# Side-chain replacements in a minibinder against a head decoration protein

The site on this head decoration protein from Eubacteriales posed a mixed chemical problem. Its strands carry hydrophobic side chains close to a run of threonines, and its loops add charged and amide groups. A binder had to cover the nonpolar patches without burying polar groups that lacked a partner.

Target sequence: MYFKQTEYESSPEFLASQHYINFTTTISDVGVRADENGRKYVLAGTVIGADGKAATTSTVSSQAVIGILFSTVDVTHGPQPGALMAEGYVIEARLKQAIDNSGTLQEEIKTSLTTKCPKITLR

Starting design, a 67-residue helical minibinder: SSENQRFMRQMLEQFMEQVENGEFSDEELEALREYLYMLMESAGDILNEELRELIRRIIAAIERRLQ

Every structure and binding outcome described here came from computational prediction, not from measurement. Each round made replacements in the binder and compared the variant with the best design so far.

Round 1. Following Glu34Lys, the predicted complex was far less stable. In the binder's second helix, Glu34 had formed a salt bridge with target Lys119, while also lying near target Glu87. The variant could not be placed with confidence. Reversing the charge probably turned the attraction to Lys119 into repulsion.

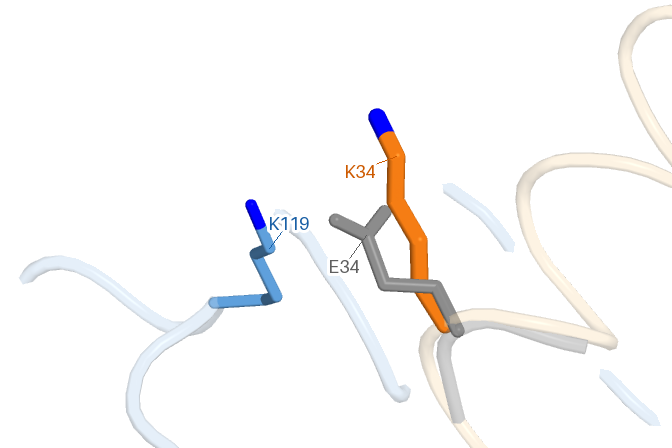
Glu34Lys beside target Lys119, with the old side chain gray, the new one orange and target residues blue. Only one of the repeated predictions is pictured each time, with dashes for its possible hydrogen bonds; the text goes by what most predictions agree on, which may be fewer bonds.

Round 2. The predicted consequence of Glu28Gln was weakened binding. Glu28, also in the second helix, had only grazed target Phe23, and the variant had no reliable pose. The replacement removed a charge at nearly constant size, but so marginal a contact did not explain the loss.

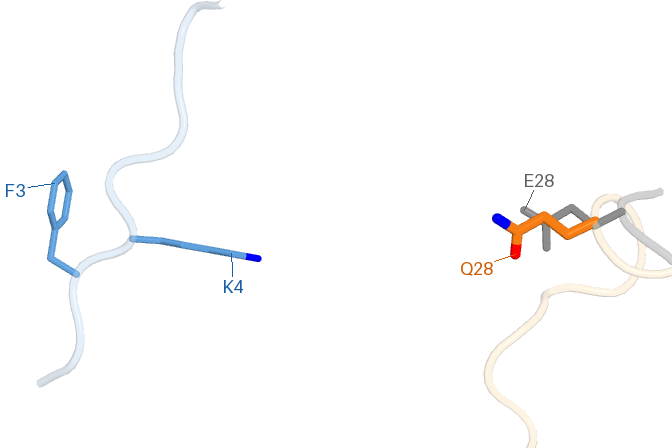
Glu28Gln with target Phe3 and Lys4.

Round 3. The predicted affinity of Glu34Met/Tyr35Ile came out far behind the best design so far. Binder Tyr35 had rested on target Phe23 and Ala86 and hydrogen-bonded to the backbone of Ile66. Isoleucine lacks both ring and hydroxyl, and methionine cannot keep the Lys119 salt bridge. No dependable pose emerged, and either replacement could have been responsible.

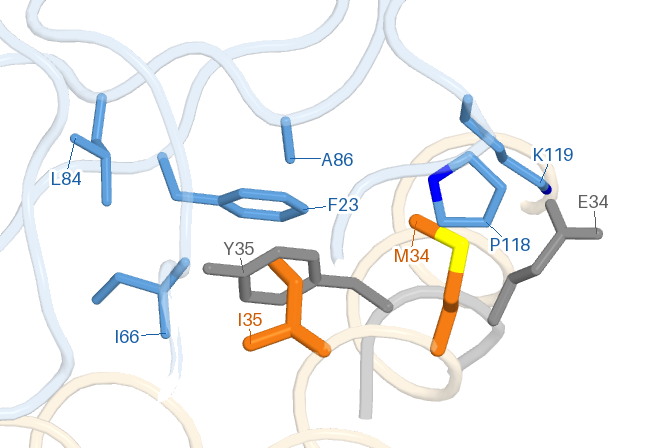
Glu34Met/Tyr35Ile with target Phe23, Ile66, Ala86 and Lys119.

Round 4. Glu3Leu made the binder a worse partner for the target in the prediction. Near the start of the first helix, Glu3 had paired with target Lys53. Leucine offered that lysine no countercharge, a likely reason for the loss, although the variant's position remained uncertain.

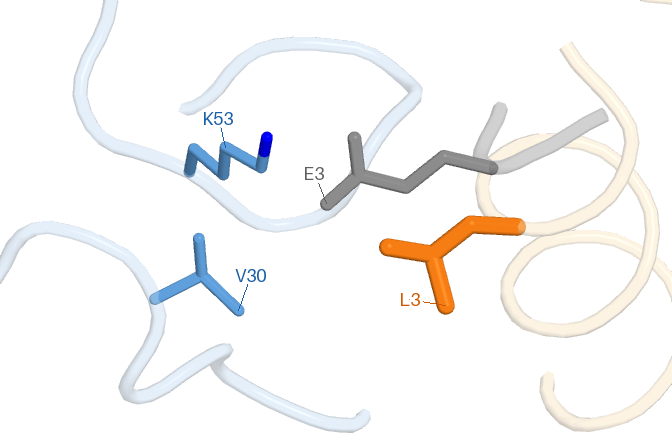
Glu3Leu with target Val30 and Lys53.

Round 5. Phe7Asn/Met38Trp was predicted to perform far worse than the best design so far. Binder Phe7, in the first helix, had lain against target Ala50, Asp51, Gly52 and Ile66, while Met38, in the second, had covered Pro118. The variant gave no trustworthy pose. Lost nonpolar surface at position 7 and added bulk at 38 were both plausible causes.

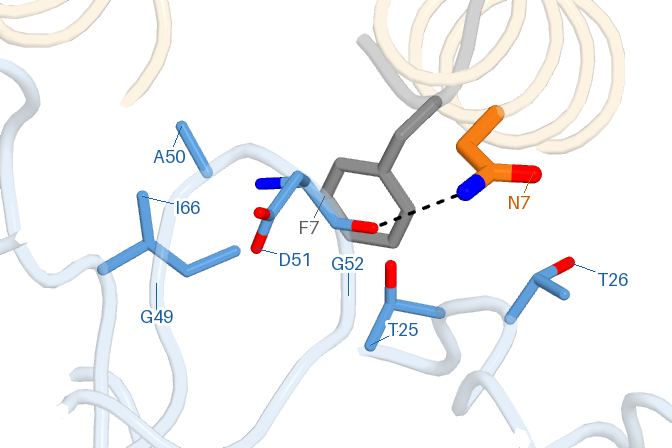
Phe7Asn with target Ala50, Asp51, Gly52 and Ile66.

Round 6. With Phe7Leu alone, the modelled complex was less stable, and its arrangement was uncertain. Leucine kept the position hydrophobic, so that property was apparently insufficient. A flat ring may fit better against the target's Ala50 to Gly52 loop, where glycine leaves the backbone accessible.

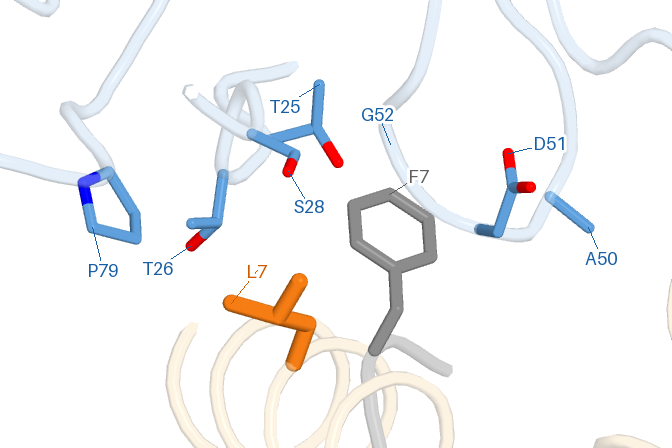
Phe7Leu with target Thr26, Ala50, Asp51 and Gly52.

Round 7. The computed consequence of Glu3Asp/Ala43Asn was strengthened binding, and both replacements were carried forward. The shorter Asp3 kept the salt bridge to target Lys53. In a binder loop, Ala43 had just brushed target Ala64, whereas Asn43 also came lightly against Ala50, Gln63 and Ile66. A less flexible acid or a better-filled edge might have helped, but neither replacement was tried alone.

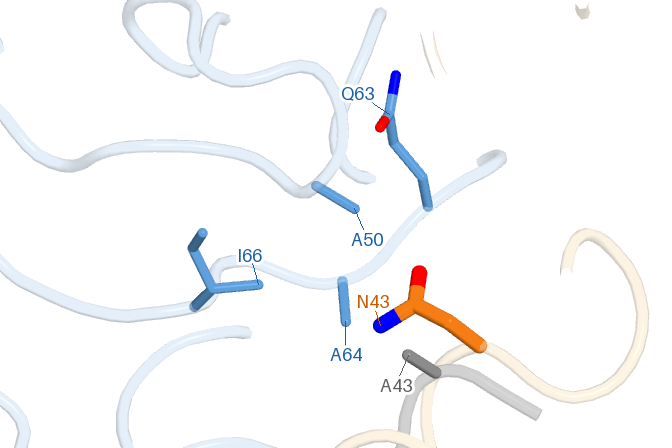
Ala43Asn with target Ala50, Gln63, Ala64 and Ile66.

Round 8. In predicted affinity, Gln18Met fell behind the new best design. Gln18, in the first helix, had made faint contact with target Thr24, and methionine found no lasting partner. Elsewhere, binder Met11 gained packing on target Ile66, and binder Ile46 on Gln63, yet these did not compensate. A polar group may suit the threonine-rich strand better.

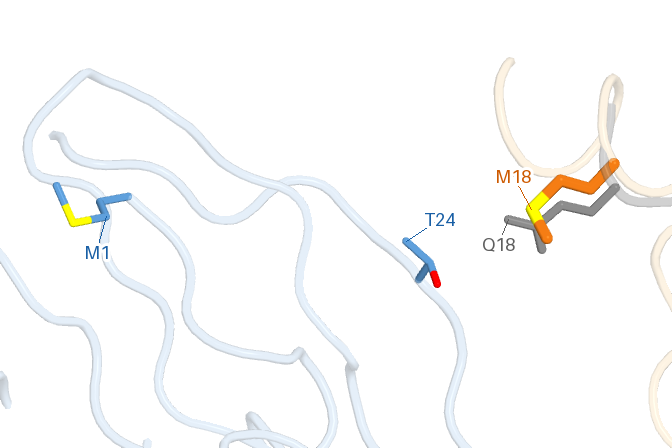
Gln18Met with target Met1 and Thr24.

Round 9. Met11Gln was predicted to make the binder attach far less well. Met11 had packed against target Thr25, while glutamine merely skimmed Thr24. Binder Phe7 left Ala50 and Ile66 and met Thr26, and binder Tyr35 lost its hydrogen bond to the Ile66 backbone. These changes suggested that the nonpolar methionine helped seat both helices.

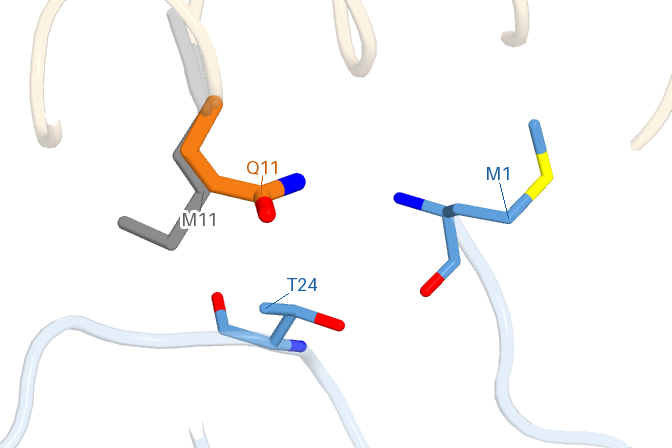
Met11Gln with target Met1 and Thr24, the old binder laid onto the new pose.

Round 10. Against the target, Gln14Arg/Leu39Ala performed far worse in the model than the best design so far. Binder Gln14 had hydrogen-bonded to target Thr26, and Leu39, in the second helix, had packed on Ile66. The variant found no convincing placement. Arginine may have fitted poorly among the threonines, or alanine may have left a gap over Ile66.

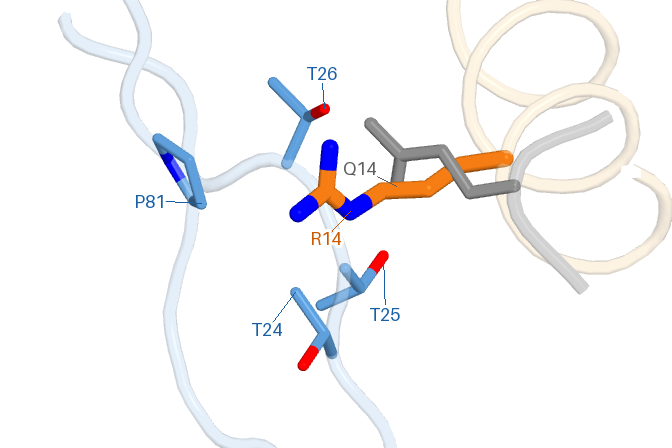
Gln14Arg with target Thr24, Thr25, Thr26 and Pro81.

Round 11. Following Phe7Met, the computed complex was much less stable. Methionine kept contact with target Asp51 but gave up Ala50, Gly52 and Ile66, lying instead against Thr26 and Ser28. As with leucine, a nonpolar chain apparently could not stand in for the aromatic ring.

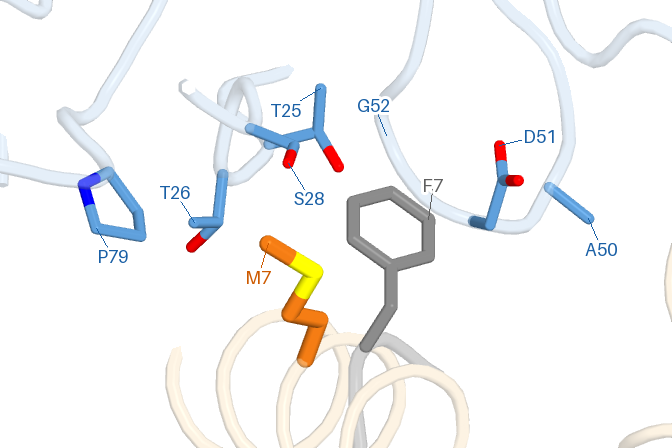
Phe7Met with target Thr26, Ser28, Asp51 and Gly52.

Round 12. Asn4Ala resulted in stronger predicted binding and was kept. Both the old and new side chains packed on target Asp51, and binder Ile46 gained contact with Gln63. Alanine favors helix formation more than asparagine does and has no amide to strip of water, so it may have made the same contact at lower cost.

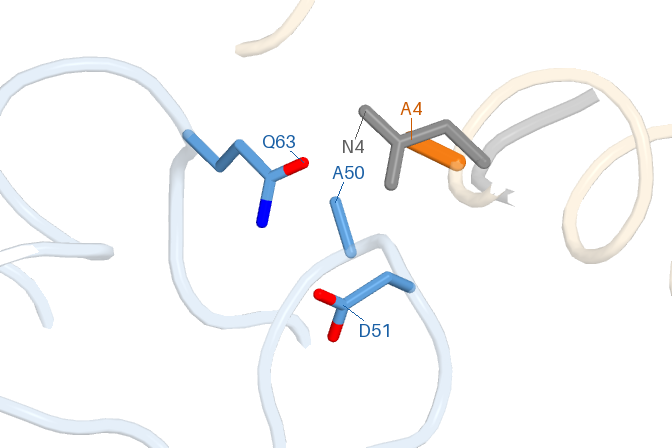
Asn4Ala with target Ala50, Asp51 and Gln63.

Round 13. The expected affinity of Phe7Thr/Ala31Tyr came out far behind the best design so far, with no well-defined pose. Threonine removed the ring from the target's loop, while tyrosine added bulk where binder Ala31, in the second helix, had sat against target Ile21. The result agreed with the earlier Phe7 replacements but could not be assigned to one position.

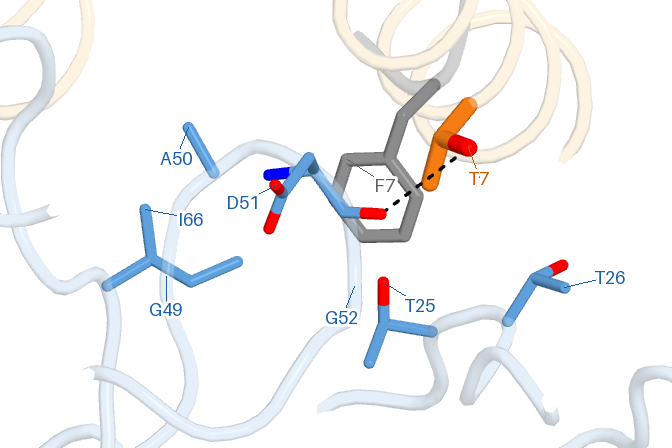
Phe7Thr with target Ala50, Asp51, Gly52 and Ile66.

Round 14. Ala31Asn/Tyr35Ile made the design bind far worse in the prediction, which again left its placement unresolved. Asparagine put a polar group where alanine had met target Ile21. Isoleucine removed the ring that had covered Phe23 and Ala86 and the hydroxyl that could reach the Ile66 backbone. Both variants containing Tyr35Ile fared badly, but neither isolated it.

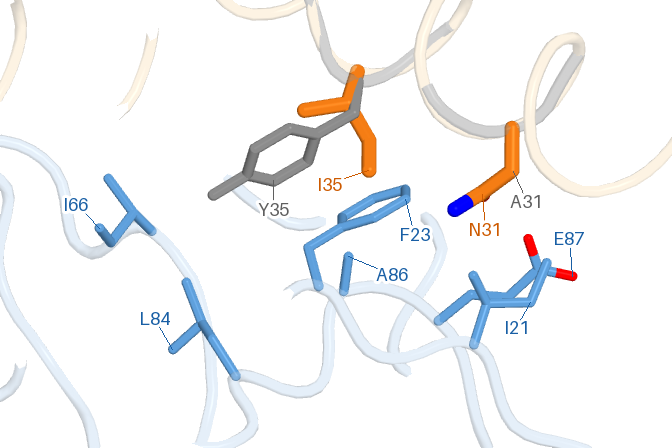
Ala31Asn/Tyr35Ile with target Ile21, Phe23, Ile66 and Ala86, the variant laid onto the earlier design's pose.

Round 15. Gln14Glu was predicted to perform better than the best design so far and was carried forward. By this stage, Gln14 only grazed target Thr24, Thr25 and Thr26. Glutamate packed on Thr25 and hydrogen-bonded to Thr25 and Thr26, including the backbone of Thr26. Its carboxylate, a strong acceptor, probably suited these hydroxyl and backbone donors. Binder Gln18 also gained a hydrogen bond to the Thr24 backbone and Met11 reached Ile66, although Phe7 lost contact with Ala50.

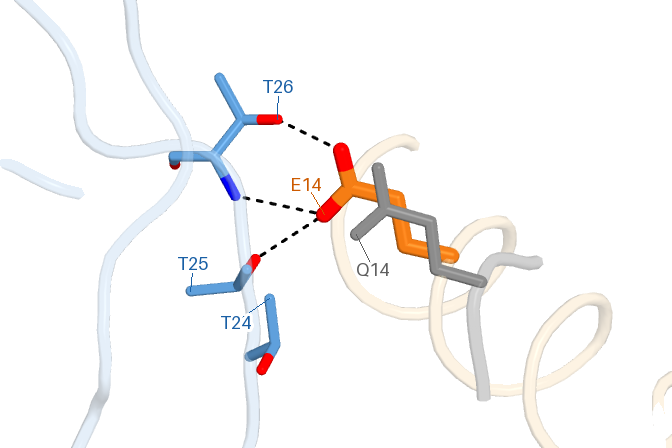
Gln14Glu with target Thr24, Thr25 and Thr26.

Round 16. Following Glu27Arg, the modelled complex was about equally stable, and the replacement was not kept. Neither side chain at this second-helix position engaged the target consistently, which probably explained why the charge reversal was tolerated.

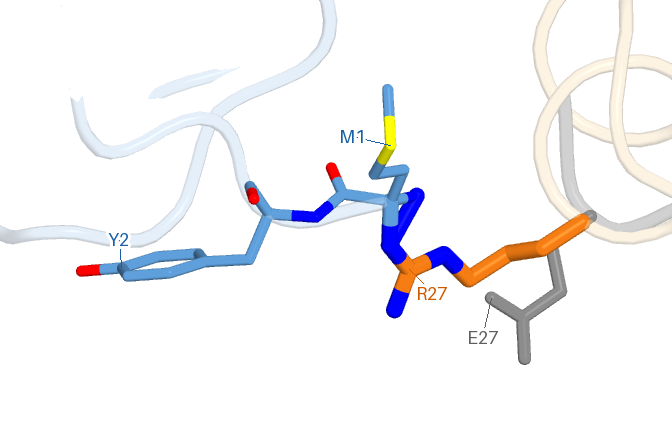
Glu27Arg with target Met1 and Tyr2.

The best design overall came from round 15 and carried Glu3Asp/Asn4Ala/Gln14Glu/Ala43Asn. It was predicted to bind far better than the starting design, with a confidently modelled interface.

Final design: SSDAQRFMRQMLEEFMEQVENGEFSDEELEALREYLYMLMESNGDILNEELRELIRRIIAAIERRLQ

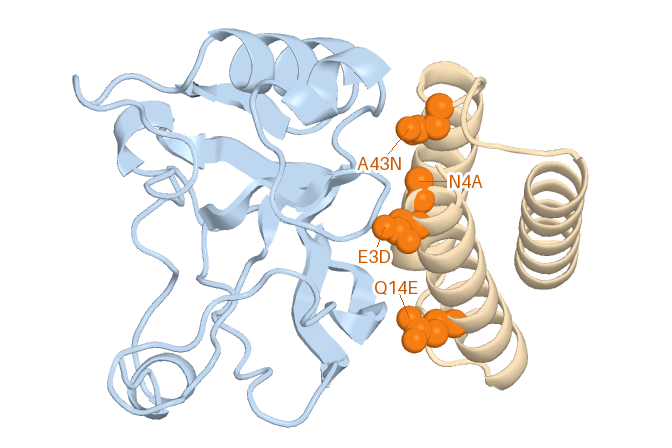
The whole final complex, with the target pale blue, the binder pale orange and side chains that differ from the start shown as orange spheres.

The predictions favored a nonpolar center anchored by the binder's first helix, with aromatic Phe7 against target Asp51, Gly52 and Ile66, and Met11 against Thr25 and Ile66. Binder Phe15, Phe24, Leu32 and Tyr35 covered target Phe23, with Tyr35 also bonding to the Ile66 backbone. Binder Ala31, Met38 and Leu39 met target Ile21, Pro118 and Ile66, respectively. The case for keeping these other residues was less direct, because none was replaced alone.

Around that center, the models favored an acid at binder position 3 for target Lys53, a small alanine at 4 beside Asp51, glutamate at 14 for Thr25 and Thr26, and glutamine at 18 for the Thr24 backbone. Asn43 was favored only together with Asp3. The predictions argued against losing the ring at 7, putting glutamine at 11, or placing nonpolar side chains at 3 or 18. They also disfavored lysine at 34 and glutamine at 28, although neither original glutamate was among the final design's main contacts.